# Side-chain replacements in a nanobody against a primase helical domain

The surface this nanobody covered was a mostly helical face of the primase alpha helix C-terminal domain protein, with small residues lying among lysines and a tryptophan on an adjoining loop. The structures were all modelled, and every verdict on binding was computed from them rather than measured.

Target sequence: MTMKFLDYLLHGLGEEGGRNVSLTKFVGLLLNKWVDCDIETAYELSQIANNVTPTPLPLEEFDKTFYSIVKAENRKRGIQNG

Starting nanobody: QVQLQESGGGLVQAGGSLRLSCAVSGITISDYFMYWYRQAPGKQRELVAIILDSGETNYADSAKGRFTISRDNTKNTVYLQMDNLKPEDTAVYYCNADNGFDDYWGQGTQVTVSS

A model of the two together, with the target as the first chain:
């Protein structure tokens, strides 16, 4: 298990101005073919990271970023959802 | 052996542009998330731009609209186009490759923006 996931869960997405890009990194790593976290679990873990962030991303922005990455991963894999 | 080698830094006046390059050997960049980080003197290293293995990109708020991360998989090279540079962009810029298990860093390239 990589310590970078634990760091997000304990400390969140970082400071204002970097939260969205940090979320992109976190979600991308969770959905990576080597970690291959299921989408529901990735969403919950990402919400935990967002909630421990001193100023969390608004839900609308969070969801837009999260599902954009899901869509990109689905395109990359193509067939894995069959 | 994996190497990430940044280039293209230097001194530029405010409002100017620079293009950073990160030439990569030993790994295939399309298998990795590629990042640009920067670190100004006395400050923590911050994530500036990401390009996922899918090709999707994202940016810190301070870089949005001014910086563009891109890659050329045939040259195994990642770029950061930096436009409308400001003195607060002065930092050492680092290229990073990460797939959740492997974590590779370049040595950095200095960018200095004068007024």

Numbering runs sequentially along each chain, not by an antibody scheme. Each candidate was built on, and compared with, the best design so far. Target residues are labelled as such; all others are the binder's.

## D53G and D103L

The candidate with D53G and D103L was predicted to be a weaker binder than the start. D53 in CDR2 had formed a salt bridge with target K76, while D103 in CDR3 only grazed target K4. No reliable pose emerged, but removing two acids near lysines plausibly cost electrostatic attraction.

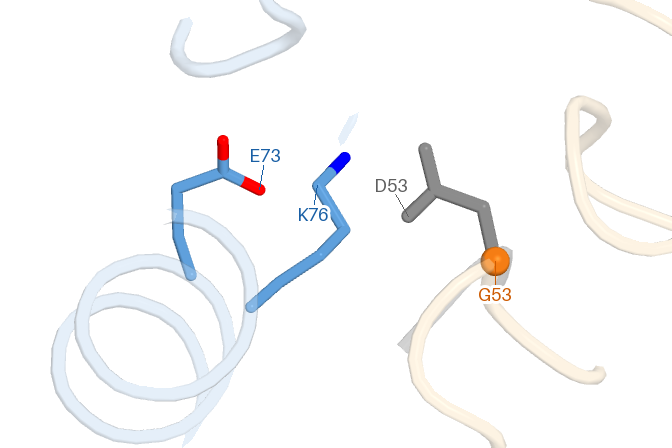
D53G laid onto the earlier pose near target E73 and K76, with the old side chain gray, the new one orange and target residues blue. In every panel, a dashed line is a polar contact in that particular model; a bond that most other predictions lack is treated as absent in the text.

## I50V and N58L

Given I50V and N58L, the nanobody was expected to bind far worse. In CDR2, I50 had rested on target V21, T24 and K25, and N58 had hydrogen-bonded to target N20 and T24. The pose was uncertain, though valine offers less bulk and leucine cannot make those bonds.

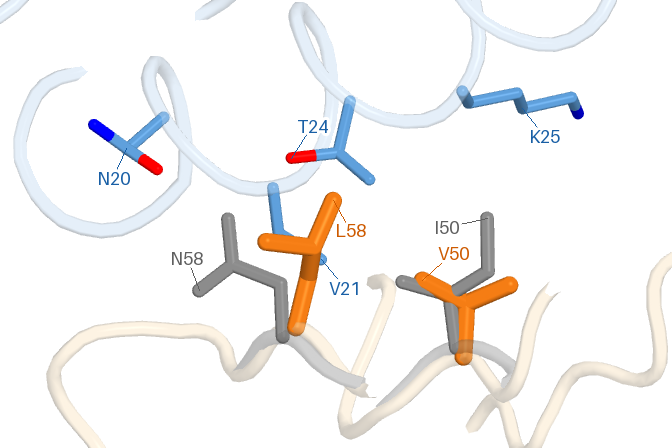
I50V and N58L laid onto the earlier pose beside target N20, V21, T24 and K25.

## E56W and N58T

Predicted binding with E56W and N58T resembled that of the start. In CDR2, W56 lay against target S68 and A72, giving up the glutamate's hydrogen bond to that serine. T58 still touched target V21 and T24 but lost the asparagine's hydrogen bonds. New contacts elsewhere, including a salt bridge from D98 to target K25, may have compensated.

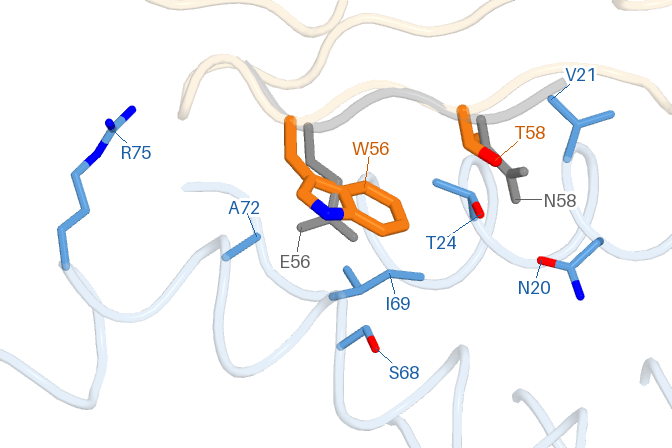
E56W and N58T with target N20, V21, T24, S68 and A72.

## F101A

F101A did not alter predicted binding. Alanine still reached target W34 from CDR3, as phenylalanine had, suggesting that the ring contributed little.

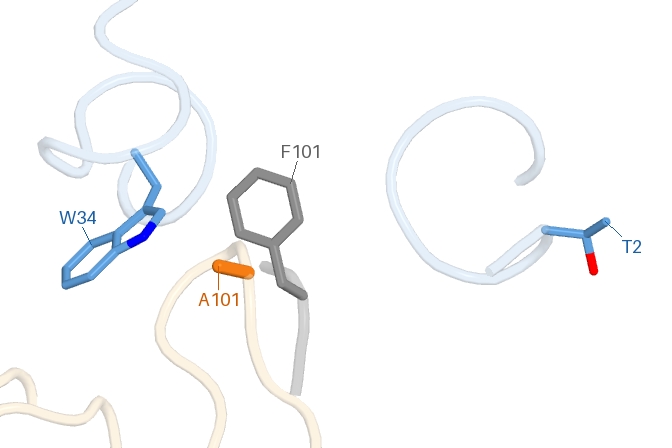
F101A beside target T2 and W34.

## S54M and Y59I

With S54M and Y59I, both in CDR2, the modelled interface bound worse. S54 had sat against target A72, and Y59 had only brushed target V21. Methionine may have been too long for the serine's space, but no dependable pose was available to check.

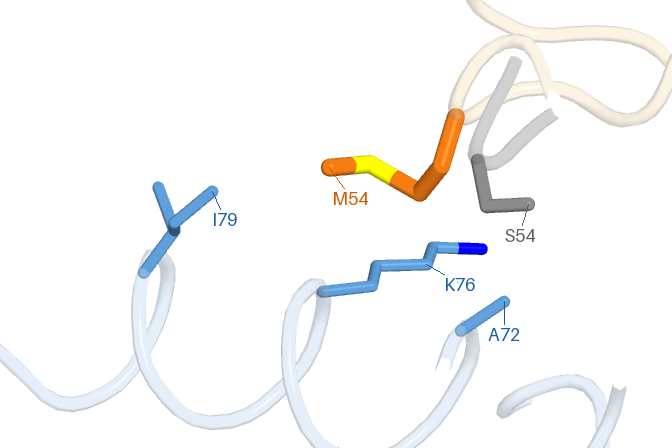
S54M near target A72, K76 and I79.

## I50K

The I50K candidate was predicted to be a far weaker binder, and its pose was uncertain. Isoleucine had covered target V21, T24 and K25. Lysine would put a positive charge in that largely nonpolar contact, next to another lysine, which probably explains the loss.

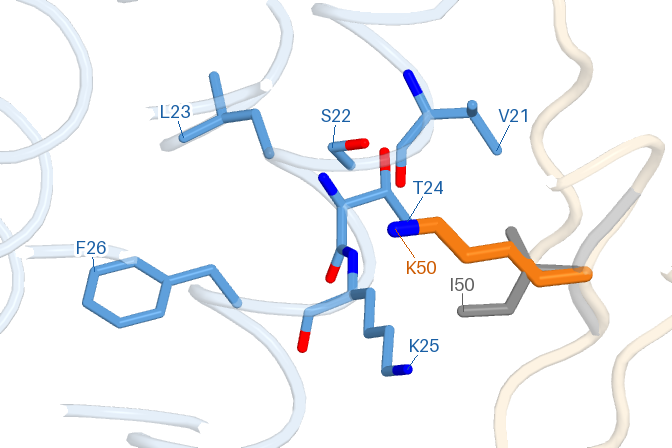
I50K laid onto the earlier pose near target V21, T24 and K25.

## F33Y and S54T

Given F33Y and S54T, the nanobody was expected to bind about as before. In CDR1, Y33 kept the ring's contacts with target G28 and L29, reached target N32 and hydrogen-bonded to the target G28 backbone. T54 touched target K76 as well as A72. These additions brought no net gain, so the starting design stayed in place.

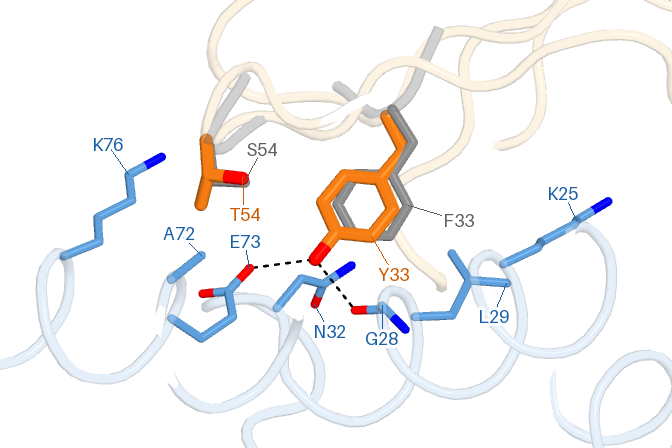
F33Y and S54T with target G28, L29, N32, A72 and K76.

## E56Y and N99D

Predicted binding with E56Y and N99D far surpassed that of the start. Y56 traded a hydrogen bond to target S68 for broad packing across target T24, S68, I69 and A72, bridging two helices. In CDR3, D99 kept the backbone hydrogen bond to target N32 and added hydrogen bonds to target W34.

A flat ring suits a patch of small side chains, and a carboxylate is a good hydrogen-bond acceptor, so either could have helped. Both were carried forward.

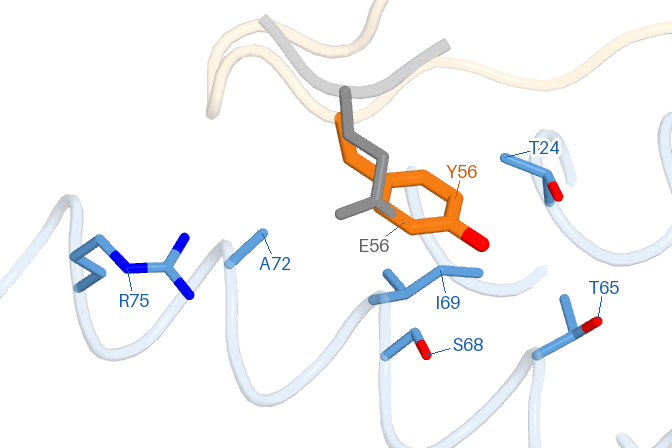
E56Y among target T24, S68, I69 and A72.

## Y35Q and D53W

Y35Q with D53W reduced predicted binding. Q35 kept the tyrosine's contact with target K25 and added a hydrogen bond to it. W53 lay against target K33 instead of bridging to target K76, and D99 lost its backbone bond to target W34. Those losses may have outweighed the new polar contacts.

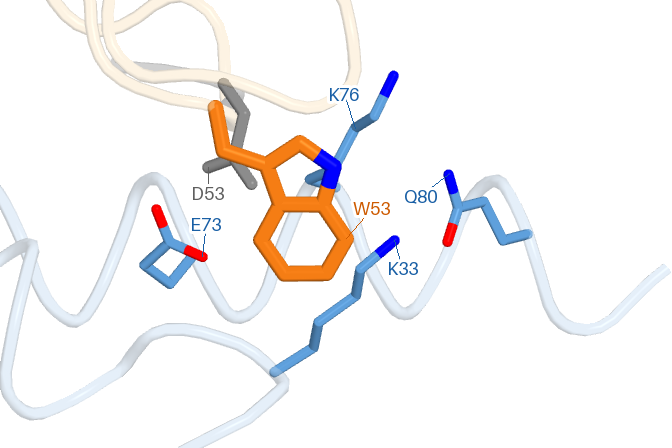
D53W with target K33, E73 and K76.

## D53Q and G100N

For the candidate with D53Q and G100N, the computed interface bound worse. Q53 touched target K76 but had no charge to pair with it. In CDR3, where glycine had made only glancing contact, N100 met target L29 and N32 and hydrogen-bonded to the target L29 backbone. Losing the salt bridge, or glycine's flexibility, may have cost more than that gained.

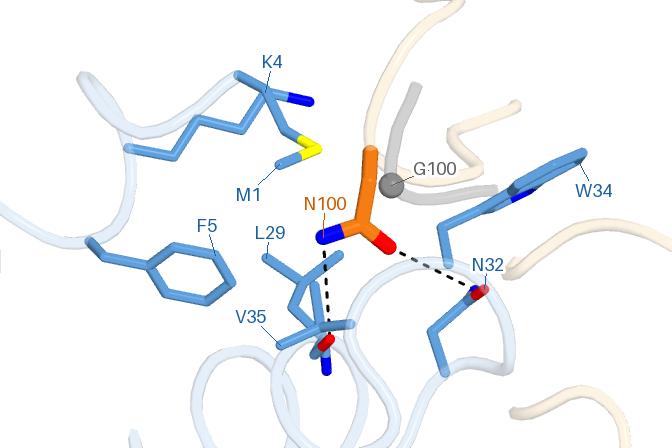
G100N near target L29, N32 and W34.

## I50L and F101Q

The candidate with I50L and F101Q was predicted to be a stronger binder, and both replacements were kept. L50 touched the same target V21, T24 and K25, and Q101 still met target W34, so the contacts did not explain the gain. Leucine's different branching may have fitted better, but neither replacement was tested alone.

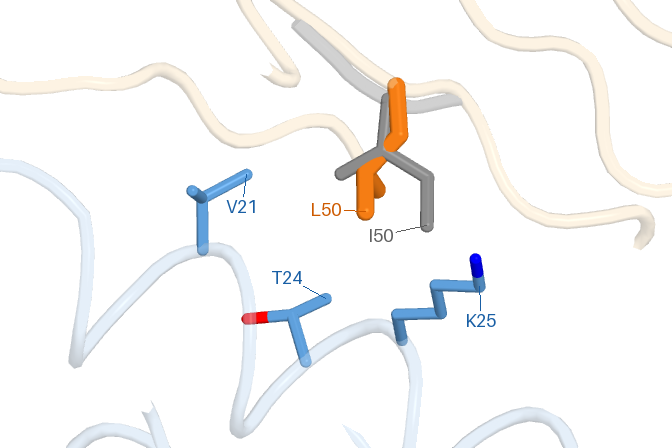
I50L against target V21, T24 and K25.

## Q101P

Given Q101P, the nanobody was expected to bind no differently, and glutamine stayed. Proline kept the contact with target W34 and added target M1, while neighboring D99 and G100 picked up backbone hydrogen bonds. As with alanine earlier, this position seemed tolerant.

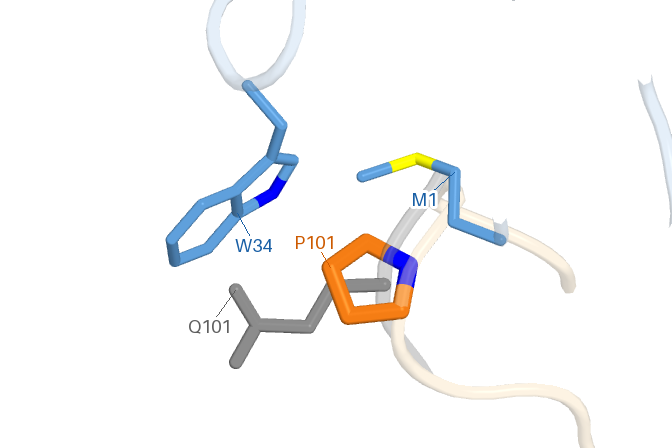
Q101P beside target M1 and W34.

## L50I and S54A

Predicted binding with L50I and S54A trailed far behind that of the best design so far. I50 touched the same three target residues as leucine, and A54 kept the serine's contacts with target A72 and K76. The contacts left the drop unexplained; poorer fit at 50, the missing hydroxyl at 54, or both could have been responsible.

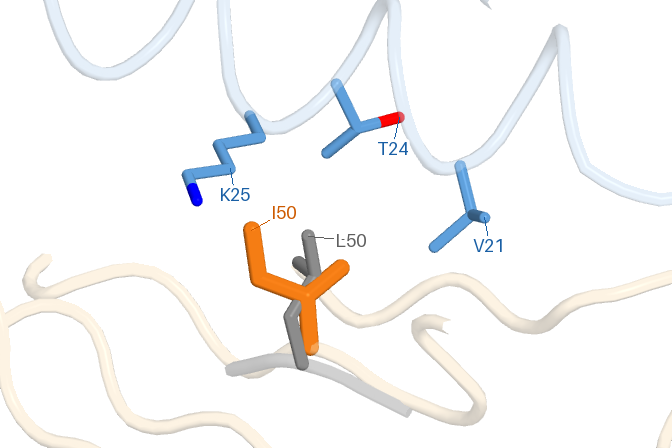
L50I against target V21, T24 and K25.

## F33H

F33H boosted predicted binding and was carried forward. Histidine kept the packing on target G28 and L29, gave up contact with target N32 and hydrogen-bonded to the target G28 backbone. Elsewhere, D99 bonded to target N32 again, and D103 formed a salt bridge with target K4.

Tyrosine had also bonded to target G28 without a net gain, so histidine's smaller size, perhaps leaving room for CDR3, may have mattered too.

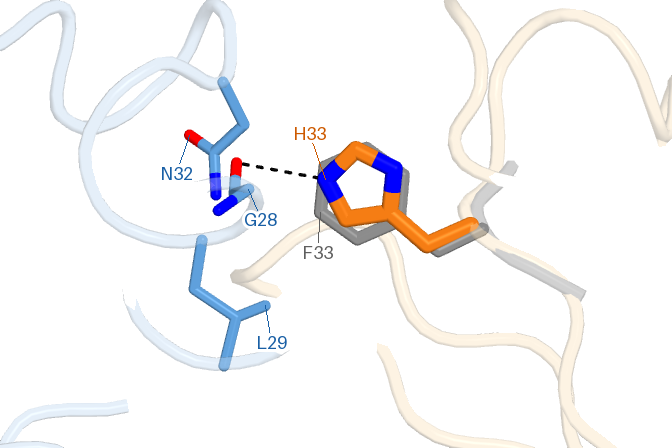
F33H with target G28, L29 and N32.

## H33Y and Y59R

With H33Y and Y59R, the modelled interface bound far worse. Y33 kept the bond to target G28 and extended to target N32, while R59, like the tyrosine before it, hardly reached target V21. Despite new hydrogen bonds elsewhere, D53 lost its salt bridge to target K76 and D99 its bond to target N32. That suggested a shifted interface, though either replacement could have caused it.

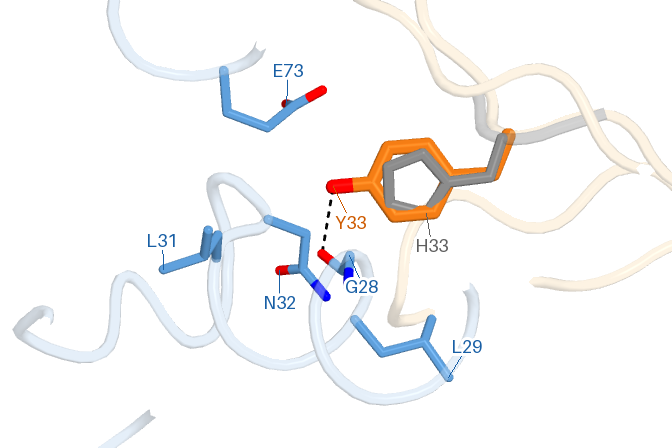
H33Y with target G28, L29 and N32.

## L50S

The L50S candidate was predicted to be a weaker binder. Serine only skimmed target V21 and T24 and no longer reached target K25, while H33 lost contact with target L29. A small polar side chain probably left the space that leucine had occupied underfilled.

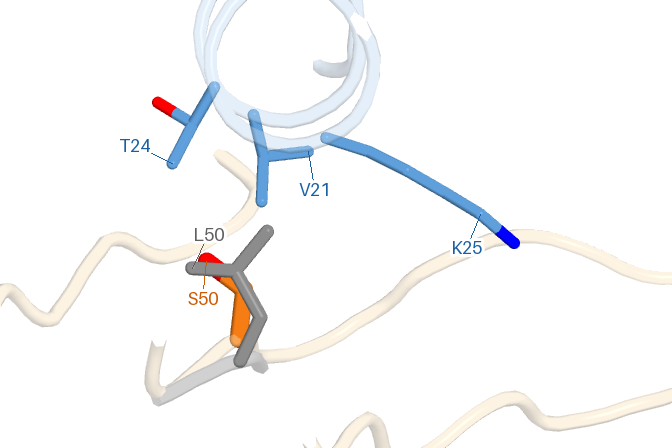
L50S near target V21, T24 and K25.

## D53K and Y56W

Given D53K and Y56W, the nanobody was expected to bind far worse. K53 hydrogen-bonded to target N32, abandoning the salt bridge to target K76. W56 kept target S68 and A72 but lost target T24 and I69, so the larger ring touched fewer residues than tyrosine. Both losses plausibly contributed.

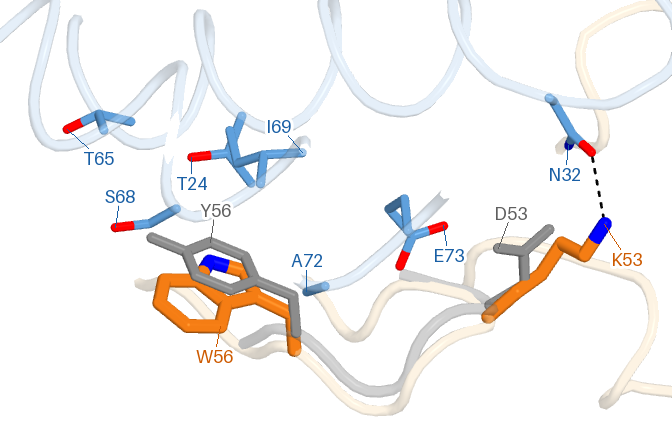
D53K and Y56W with target T24, N32, S68, I69, A72 and E73.

## D53Y and D99N

Predicted binding with D53Y and D99N fell short of the best design so far. Y53 hydrogen-bonded to target E73 and lay against target K76, without a salt bridge. N99 kept its backbone bond to target N32 but no longer hydrogen-bonded to target W34. Each replacement removed an acid and its polar contact, so their effects could not be separated.

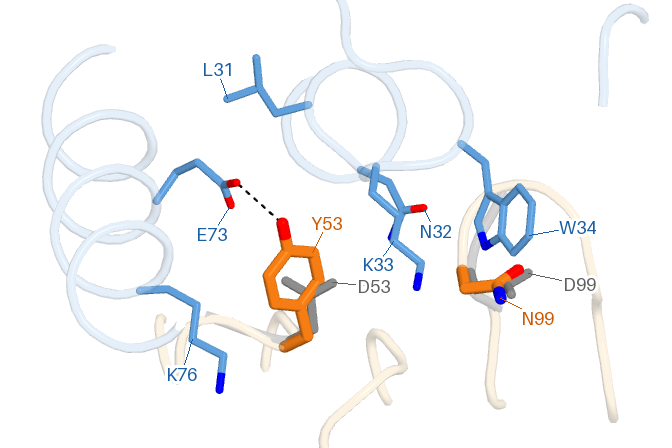
D53Y and D99N with target N32, W34, E73 and K76.

## S54R and G100P

S54R with G100P reduced predicted binding. R54 touched target E73 in place of A72 and K76, while P100 met target W34 and made a backbone hydrogen bond with target M1. D53 lost its salt bridge and D99 its bond to target N32, suggesting that the long arginine or the rigid proline had displaced useful neighbors.

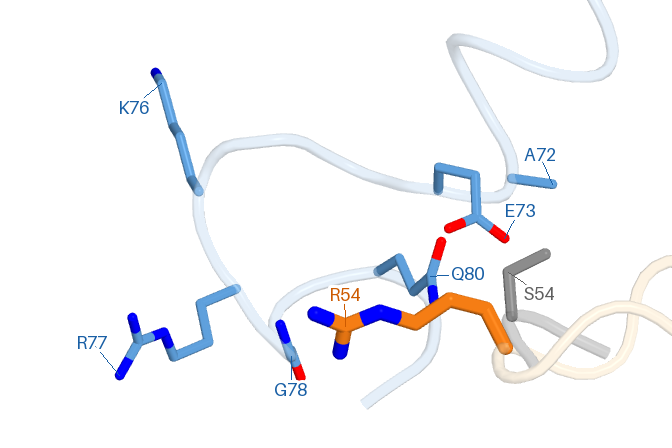
S54R near target A72, E73 and K76.

## What this target wants from a binder

The best design overall carried F33H, I50L, E56Y, N99D and F101Q. It was predicted to bind far better than the start, with a confidently modelled interface.

Final nanobody: QVQLQESGGGLVQAGGSLRLSCAVSGITISDYHMYWYRQAPGKQRELVALILDSGYTNYADSAKGRFTISRDNTKNTVYLQMDNLKPEDTAVYYCNADDGQDDYWGQGTQVTVSS

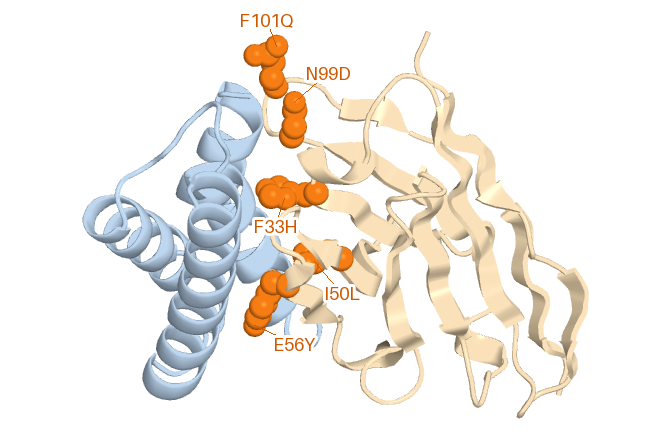
The final complex, with the target pale blue, the binder pale orange and side chains that differ from the start as orange spheres.

At the center, the predictions favor a sizeable aliphatic residue at 50, leucine in the best design, against target V21, T24 and K25. Y35, Y37, L47 and N58 surrounded that contact. They also favor tyrosine at 56, spanning target T24 and the S68 to A72 patch, and a compact, hydrogen-bonding histidine at 33 against target G28.

Around the edge, the predictions favor acids: D99 at target W34, D53 at target K76, and D98 and D103 at target K4. Every candidate that replaced D53 ranked lower, even though the aspartate sat near the like-charged target E73, but each also carried a second replacement. Position 101 was permissive.

The predictions argue most directly against lysine or serine at 50. On weaker evidence from paired replacements, they also discourage long side chains at 54, replacing G100 and exchanging Y56 for tryptophan. New hydrogen bonds often appeared in lower-ranked candidates, so judge each one by what it displaces.